# A nanobody interface with a putative bacterial methyltransferase

Target, a putative methyltransferase from bacteria (possibly one domain): MSSYEKIYAVVRKIPYGKVATYGQVAELSGLAGKARVVGYALFRVDLGITDVPWHRVVNYKGEISYSPLRNGADKTQRVLLEEEGIEFNDKGKINLHKYLWRGI

Starting nanobody: QVQLVESGGGLVQPGGSLRLSCAASGFTISKAVMTWVRQAPGKGPEWIAVIRGSRVIIRTDSTKGRFTISRDNAKNTLYLQMTSLKPEDTALYYCAKAPTRGTARKYRGPGTQVTVSS

Predicted starting complex, target first:
């Protein structure tokens, strides 16, 4: 199973209304210390891959990773998370104590 | 079963206009987070617009001021009005429905081709 397939399998398990960090996904995928590989794999998720909830992955500070290279997916990600009941504070951060998936 | 079917694409000259439609069945479109996404050959997807309830976000600098998202709840249909079309708008355009509490699954249609060429 490729590194990308391992990452997608982990991300599929993140429940509705919960988030995971890039580092947590890397660790659960057997890729500890390789959070950048998670970023690459999720950047490549096509809308045709309908069962990988890439929007549920945030950085270690509980923030969306904004980038022009994301072509609007970054701004859309916030709307998707808010629909799932996830709250952002005034600094655009998610309370990870409340919303972080435990990895089970 | 959830289905999304896009239409309204075609060949149009630069400066022209098109209205894309996304007919939805199997769910109530006004209760969903809906998006328009486009993808040109050899390029990554571009998230053009998202609508949630009354909240509308039009989200690329390349389409700002030229594209408008709307919906007709009675027809259960999402629209993308495109004006001042440019060759770089050539792409396959999809609508998509966000996941719900019961499933991580996203749904999209097969897409409608927009080709902007002299």
């Amino acid at each position: 199973m490729s590194s990308y397939e391992k990452i997608y399998a982990v991300v599929r398990k993140i429940p509705y209304g919960k988030v995971a960090t890039y580092g947590q996904v890397a660790e659960l995928s057997g890729l500890a210390g390789k959070a950048r590989v998670v970023g690459y794999a999720l950047f490549r998720v096509d809308l045709g891959i309908t069962d990988v909830p890439w929007h549920r992955v945030v950085n270690y500070k509980g923030e969306i990773s904004y980038s022009p290279l994301r072509n609007g997916a970054d701004k859309t990600q916030r709307v998707l998370l808010e629909e799932e009941g996830i709250e952002f504070n005034d600094k655009g951060k998610i309370n990870l104590h409340k919303y972080l998936w435990r990895g089970i | 079963q959830v289905q999304l079917v896009e239409s309204g694409g075609g060949l149009v000259q630069p400066g022209g206009s098109l209205r894309l439609s996304c007919a939805a069945s199997g769910f109530t479109i006004s209760k969903a987070v809906m998006t328009w996404v486009r993808q040109a050959p050899g390029k990554g997807p571009e998230w053009i617009a998202v609508i949630r309830g009354s909240r509308v976000i039009i989200r690329t600098d390349s389409t700002k001021g030229r594209f408008t998202i709307s919906r007709d709840n009675a027809k259960n249909t999402l629209y993308l009005q495109m004006t001042s079309l440019k060759p770089e708008d050539t792409a396959l355009y999809y609508c998509a429905k966000a996941p719900t509490r019961g499933t991580a699954r996203k749904y999209r249609g097969p897409g409608t081709q927009v080709t902007v060429s002299s």

The structures and binding effects described here were computed, not measured. Numbering runs sequentially along each chain, and residues belong to the nanobody unless marked as the target's.

The site combined helices and loops. In the starting model, Val33 of CDR1 and several CDR2 residues faced a target helix bearing Lys75, Val79, Glu82 and Glu83. Arg52 formed a salt bridge with target Glu83, and Arg55 with target Glu82. In the framework, Val37 and Trp47 rested against target Leu47, while Trp47 also met target Trp54 and paired with the backbone of target Asn71. CDR3 reached target Tyr16, Thr50, Pro53 and His55.

## CDR2 and the acidic helix

Val33→Tyr, Arg55→Gln and Ile57→Val came out far behind the starting design in the prediction. Val33 had touched target Glu83, Arg55 had paired with target Glu82, and Ile57 had covered target Val79. The variant could not be placed reliably, so its contacts were unknown. A tyrosine ring may have been too bulky beside the helix.

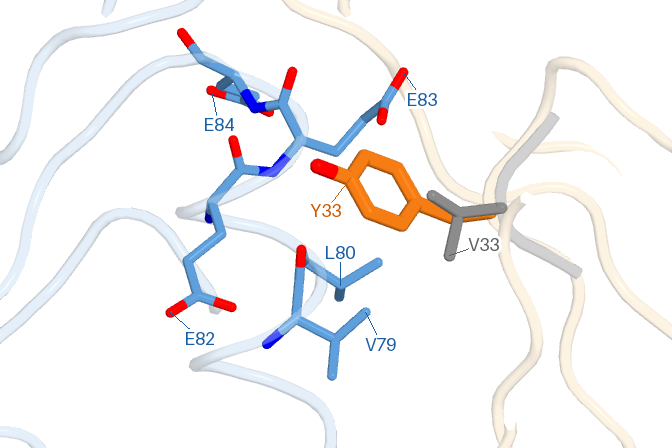
Val33→Tyr is overlaid on the earlier pose near target Val79 and Glu83, with the old side chain gray, the new one orange and target residues blue. Only one of the repeated predictions is pictured each time, with dashes for its possible hydrogen bonds; some don't hold up in repeat predictions, and the text doesn't count them.

Arg52→Ile, Arg55→Lys, Arg59→Gly and Pro99→Ser were predicted to destabilize the complex severely, and no dependable binding geometry emerged. The original side chains had met target Glu83, Glu82, Lys75 and His55, respectively. Lysine preserved a positive charge, but isoleucine could not replace the salt bridge of Arg52, a plausible contributor to the loss.

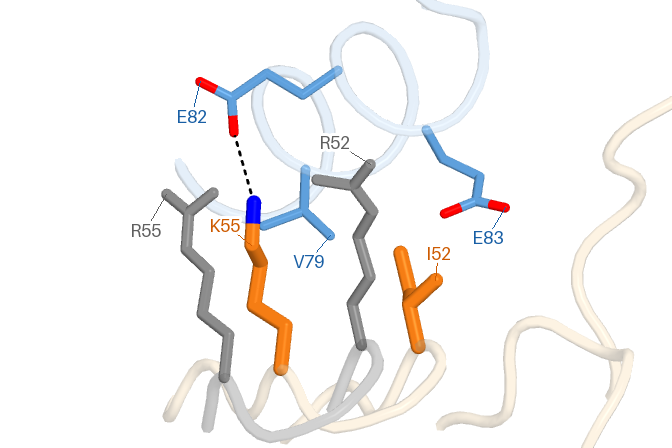
Arg52→Ile and Arg55→Lys appear beside target Val79, Glu82 and Glu83.

## The CDR loops between target Tyr16 and Leu80

With Thr100→Ser, Arg101→Lys and Lys106→Ile, the modelled interaction got stronger, and this variant became the current lead. Positions 100 and 101 kept their contacts with target Tyr16. Ile106 retained the backbone hydrogen bond to target Thr50, although the packing there disappeared. The benefit may have been indirect, since Arg105 gained a hydrogen bond to target Thr50, as did Arg108 to the backbone of target Leu47.

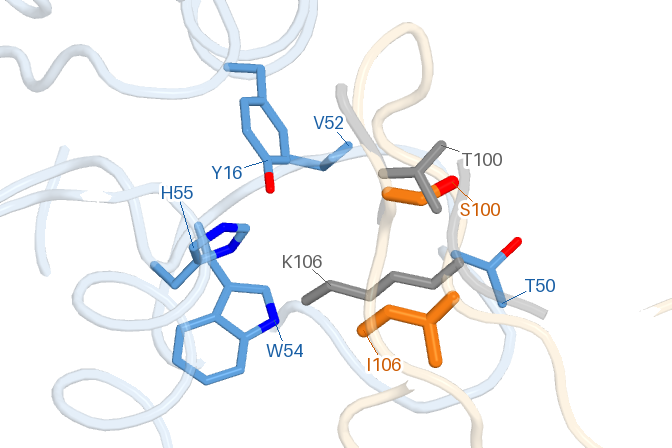
Lys106→Ile and Thr100→Ser are shown with target Tyr16, Thr50 and His55.

The variant carrying Arg52→Ser, Ile58→Val, Pro99→Gly and Ser100→Tyr came out behind the current lead in the prediction. Ser52 offered target Glu83 a neutral hydrogen bond in place of a salt bridge. The shorter Val58 no longer packed against target Thr76 or Val79, Gly99 lost target His55, and Tyr100 found no steady partner. Trimming side chains probably cost both charge pairing and close fit.

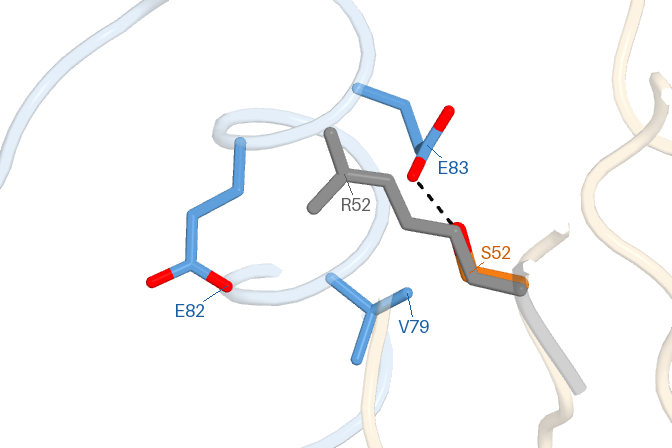
Arg52→Ser is shown against target Val79, Glu82 and Glu83.

Lys31→Asp, Ala32→His and Ala98→His were predicted to stabilize the complex and were carried forward. In CDR3, Ala98 had only grazed target Leu80, whereas the larger histidine lay against it. Val33 also gained contact with that leucine, and Arg55 formed a salt bridge with target Glu82. Positions 31 and 32 made little or no contact, so better coverage of the hydrophobic leucine seemed the likelier explanation, though it was not isolated.

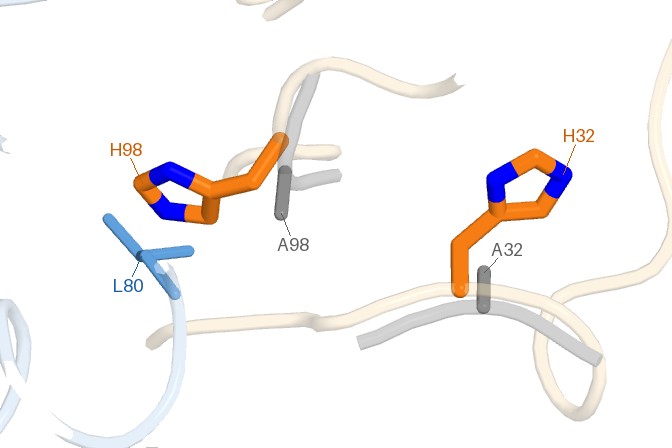
Ala98→His and Ala32→His appear with target Leu80.

## CDR3 and the framework face

Ile29→Phe, Arg55→Glu, Ala104→Pro and Ile106→Ser came out ahead in the prediction, making this variant the current lead. The nanobody shifted on the target. Position 104 exchanged target Pro53 for packing against target Tyr16 and a backbone hydrogen bond to target Arg56. Position 106 traded its backbone bond with target Thr50 for a hydrogen bond to target Asp51, a good partner for serine.

In the framework, Gln39 now bonded to the backbone of target Val45 and Leu47, and Pro45 met target Val45. Phe29 stayed off the interface, and Glu55 gave up the salt bridge to target Glu82. Proline may have stiffened CDR3 in a shape suited to the new orientation, but the gain belonged to the whole set.

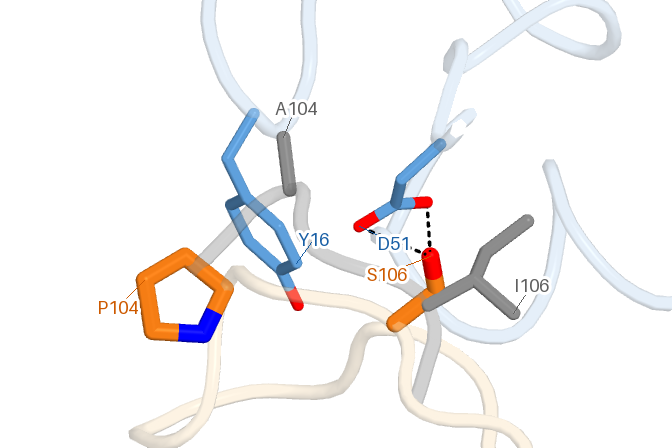
Ala104→Pro and Ile106→Ser appear near target Tyr16 and Asp51, with the old binder overlaid on the new pose.

After Val33→Trp, Arg59→Asp, Pro99→His and Pro104→Ser, the modelled interaction got much weaker, and the nanobody's placement became uncertain. Val33 had fitted against target Val79 and Glu83, Pro99 against target Tyr16, His55 and Glu84, and Pro104 against target Tyr16. Large rings may have crowded these spaces while removing the prolines loosened the loop.

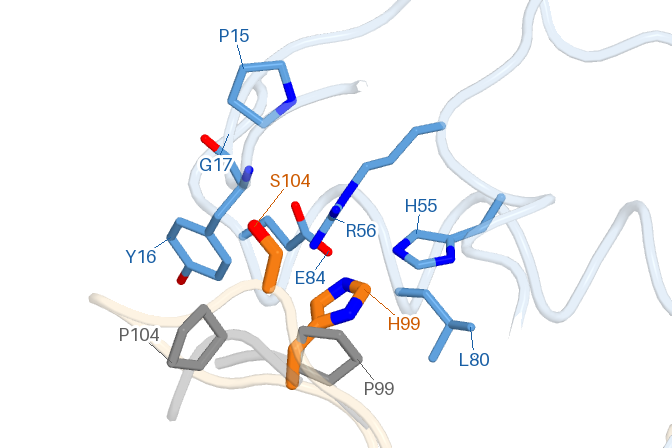
Pro99→His and Pro104→Ser are overlaid on the earlier pose near target Tyr16, His55, Arg56 and Glu84.

A large destabilization was predicted for Ser100→Ile, Lys101→Leu, Pro104→Val and Ser106→Phe. Hydrogen bonds to target Tyr16, Arg56 and Asp51 gave way to packing, including Phe106 against target Leu47 and Leu80. The pose moved, and Gln39 lost its hold on the target backbone. Added hydrophobic contact apparently did not repay the polar contacts it displaced.

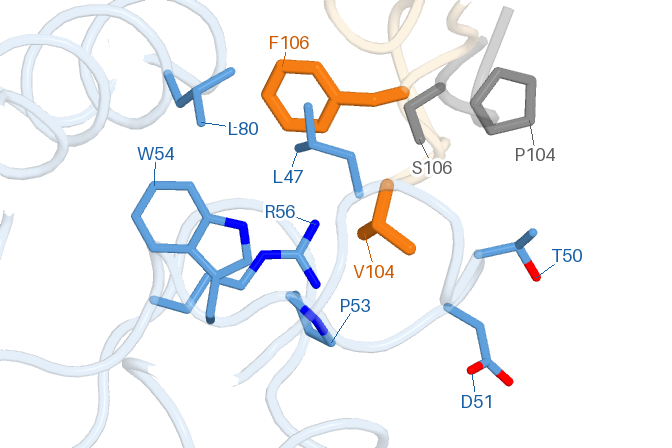
Pro104→Val and Ser106→Phe appear near target Leu47, Asp51, Pro53 and Leu80, with the old binder on the new pose.

## Target Glu82, Glu83 and the Asp51 loop

Val50→Glu, Arg52→Leu and Ser106→Asn fell far behind in the prediction, with no trustworthy pose. Val50 had rested on target Thr76, Arg52 had bridged target Glu82 and Glu83, and Ser106 had bonded to target Asp51. Removing a positive charge and adding a negative one probably suited the acidic helix poorly.

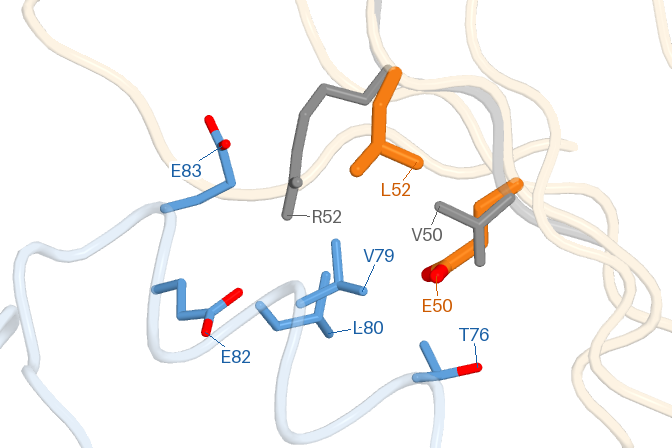
Arg52→Leu and Val50→Glu are overlaid on the earlier pose beside target Thr76, Glu82 and Glu83.

Glu55→Arg, Gly102→Ser, Thr103→Asp and Arg105→Gly left the modelled interaction about unchanged, and the current lead was kept. Of these positions, only 105 had even brushed the target, at its Asp51, and none of the replacements made steady contact. Elsewhere, Arg108 gained target Asp51, while Arg52 lost its bridge to target Glu82 and Pro99 its packing against target His55. The substituted positions seemed tolerant because they were peripheral.

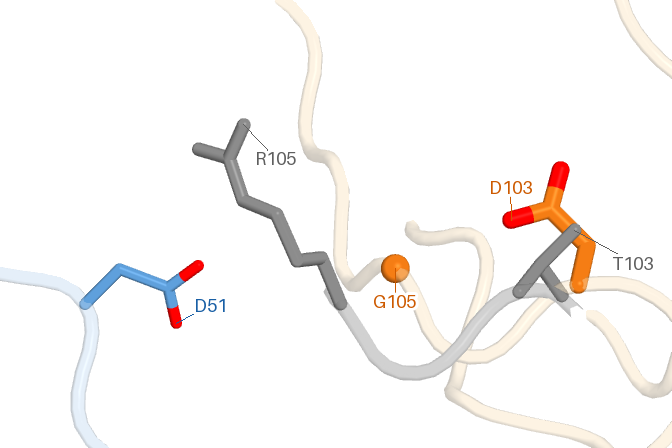
Arg105→Gly and Thr103→Asp are shown with target Asp51.

Arg52→Tyr, Pro99→Ser and Arg105→Ser were predicted to destabilize the complex greatly. Tyr52 leaned on target Glu83 but could form no salt bridge, and Ser99 lost the proline's contacts with target Tyr16, His55 and Glu84. The nanobody shifted, separating Val37 and Gln39 from target Leu47. Changes in the loops thus appeared to reach the framework.

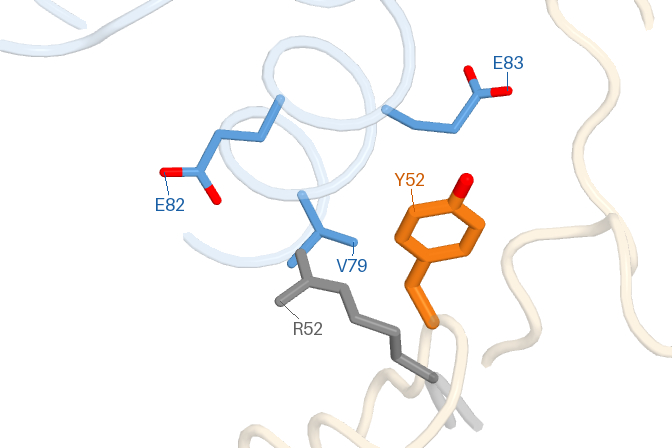
Arg52→Tyr appears beside target Val79, Glu82 and Glu83.

The modelled interaction got far weaker with Arg52→Met, Ser100→Leu and Ser106→Asn, and no reliable arrangement was found. Ser100 had been marginal, whereas Arg52 and Ser106 had engaged target carboxylates. Methionine is long and flexible like arginine but uncharged, suggesting that reach alone was insufficient.

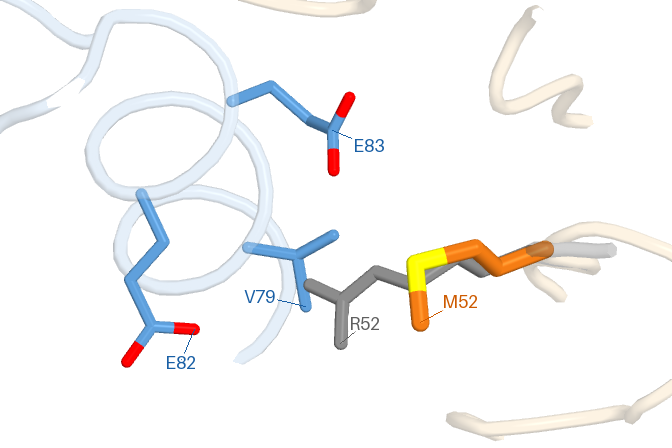
Arg52→Met is overlaid on the earlier pose near target Val79, Glu82 and Glu83.

Combining Arg52→Met with Ser100→Lys and Pro104→Phe put the variant far behind in the prediction. Met52 touched target Glu83 without charge pairing, and Lys100 only skimmed target Tyr16. Phe104 spread over target Asp51, Val52, Pro53 and His55, but the proline's links to target Tyr16 and Arg56 vanished, as did the Gln39 hydrogen bonds. The broad aromatic contact apparently could not compensate.

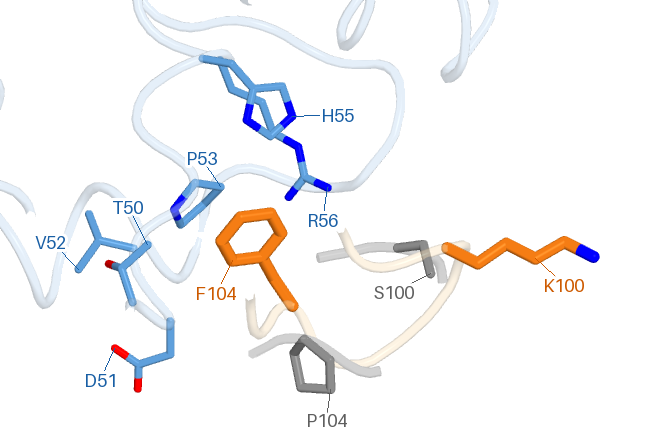
Pro104→Phe and Ser100→Lys appear near target Asp51, Pro53 and His55, with the old binder on the new pose.

## CDR2 and CDR3 across the site

Ile57→Val, Pro104→Gly and Arg105→Lys were predicted to destabilize the complex. Val57 and Lys105 made fuller contact with target Val79 and Asp51, respectively, but Gly104 lost target Tyr16 and Arg56, and Gln39 released the target backbone. Exchanging rigid proline for flexible glycine may have undone the loop shape supporting that orientation.

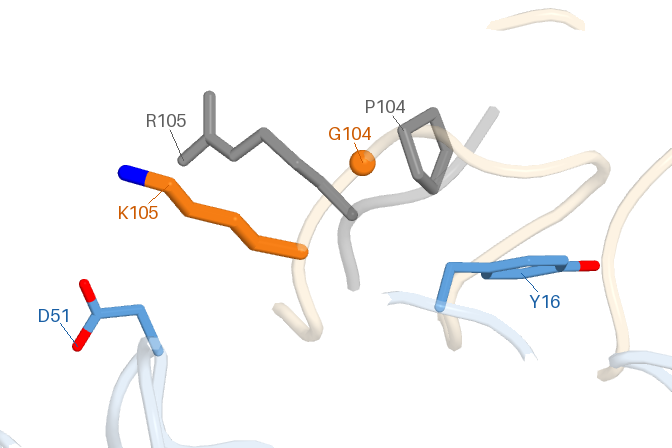
Arg105→Lys and Pro104→Gly are shown with target Tyr16 and Asp51.

With Arg52→Phe, Arg59→Leu and His98→Met, the modelled interaction weakened sharply. The new side chains lay against target Glu83, Lys75 and Leu80, respectively, yet the salt bridges at position 52 were gone. The pose changed, and Val37 and Gln39 lost their contacts with target Leu47. Nonpolar packing again seemed a poor substitute for complementary charge.

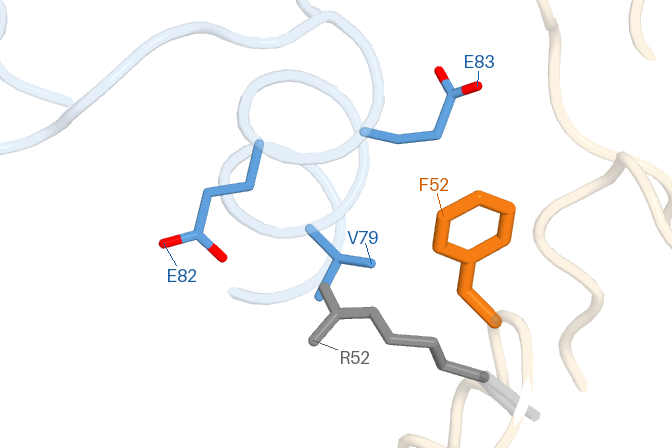
Arg52→Phe is shown beside target Val79, Glu82 and Glu83.

Arg59→Ser, His98→Arg and Pro104→Arg came out far behind in the prediction. Ser59 lost a faint contact with target Lys75. Arg98 still reached target Leu80, but brought a charge near a hydrophobic residue. Arg104 replaced the proline's close fit with glancing contacts, including target Arg12 and Arg56, where like charges may have repelled. The Gln39 hydrogen bonds also disappeared.

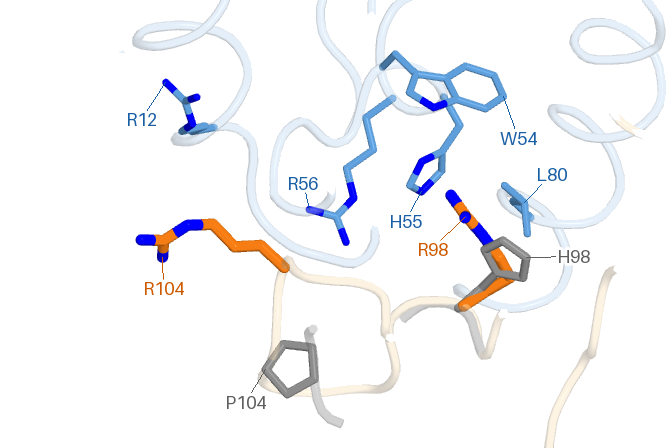
Pro104→Arg and His98→Arg appear near target Arg12, Arg56 and Leu80, with the old binder on the new pose.

For Arg52→Asp, His98→Val, Ser100→Ile and Lys101→Tyr, the predicted destabilization was large, and the complex could not be modelled with confidence. Asp52 would have faced target Glu82 and Glu83, probably turning attraction into repulsion. The packing of His98 against target Leu80 and the backbone bond from Lys101 to target Tyr16 were also at risk.

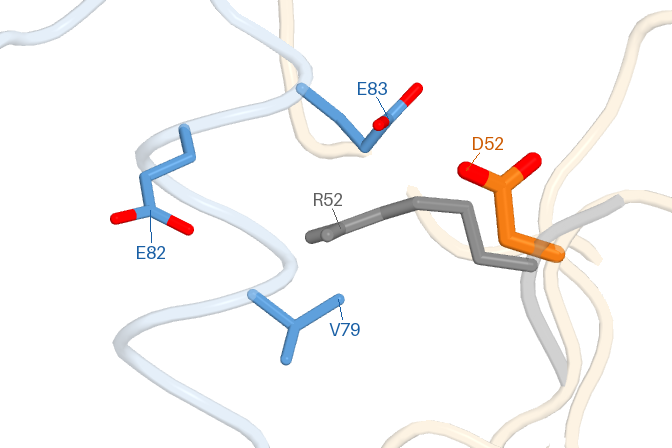
Arg52→Asp is overlaid on the earlier pose beside target Val79, Glu82 and Glu83.

Val33→Glu, Arg52→Leu, His98→Ala and Pro104→Glu made the modelled interaction much weaker, leaving the pose unresolved. Glu33 would have put an acid beside target Glu83 just as the balancing arginine was removed. The side chains that had covered target Leu80 and Tyr16 were replaced too, so charge and shape probably suffered together.

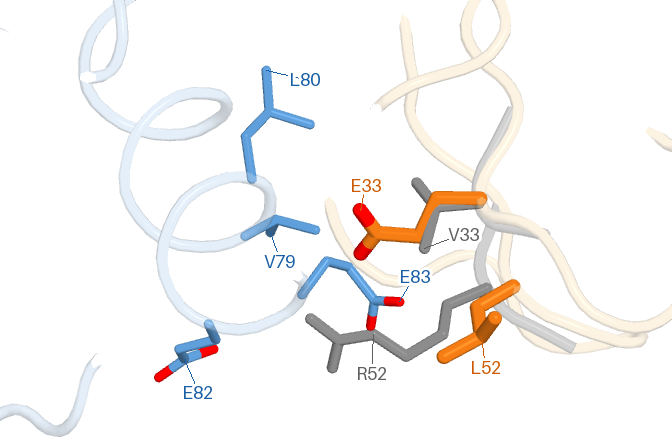
Val33→Glu and Arg52→Leu are overlaid on the earlier pose near target Val79, Leu80, Glu82 and Glu83.

## The interface as a whole

The best design came out far ahead of the start in the prediction, with a confidently modelled interface. It carried Ile29→Phe, Lys31→Asp, Ala32→His, Arg55→Glu, Ala98→His, Thr100→Ser, Arg101→Lys, Ala104→Pro and, by way of isoleucine, Lys106→Ser.

Best nanobody: QVQLVESGGGLVQPGGSLRLSCAASGFTFSDHVMTWVRQAPGKGPEWIAVIRGSEVIIRTDSTKGRFTISRDNAKNTLYLQMTSLKPEDTALYYCAKHPSKGTPRSYRGPGTQVTVSS

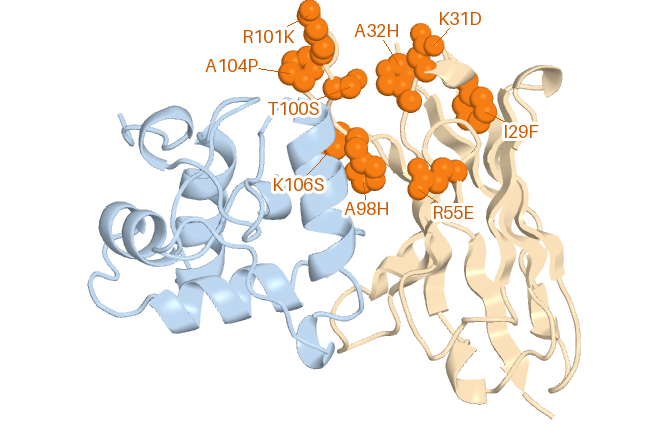
The whole complex shows the target in pale blue, the nanobody in pale orange and side chains that differ from the start as orange spheres.

The predictions favored a long, positive side chain at position 52, facing target Glu82 and Glu83, with compact valines at 33 and 50 against the same helix. In CDR3 they favored histidine at 98 over target Leu80, prolines at 99 and 104 around target Tyr16, and a small hydrogen-bonding residue at 106 for target Asp51. Every variant replacing Arg52, Pro99 or Pro104 fell behind, although substitutions always came in groups, so individual roles remained inferences.

The favored pose also used the framework. Trp47 lay against target Trp54 and Thr76, the hydrophobic Val37, Pro45 and Tyr94 gathered around target Leu47, and the amide of Gln39 bonded to that loop's backbone. Positions 55, 102, 103 and 105 appeared freer to vary. The predictions argued against acidic residues facing the acidic helix, bulky rings at 33, and extra hydrophobic contact gained at the expense of the Arg52 salt bridges or the Gln39 hydrogen bonds.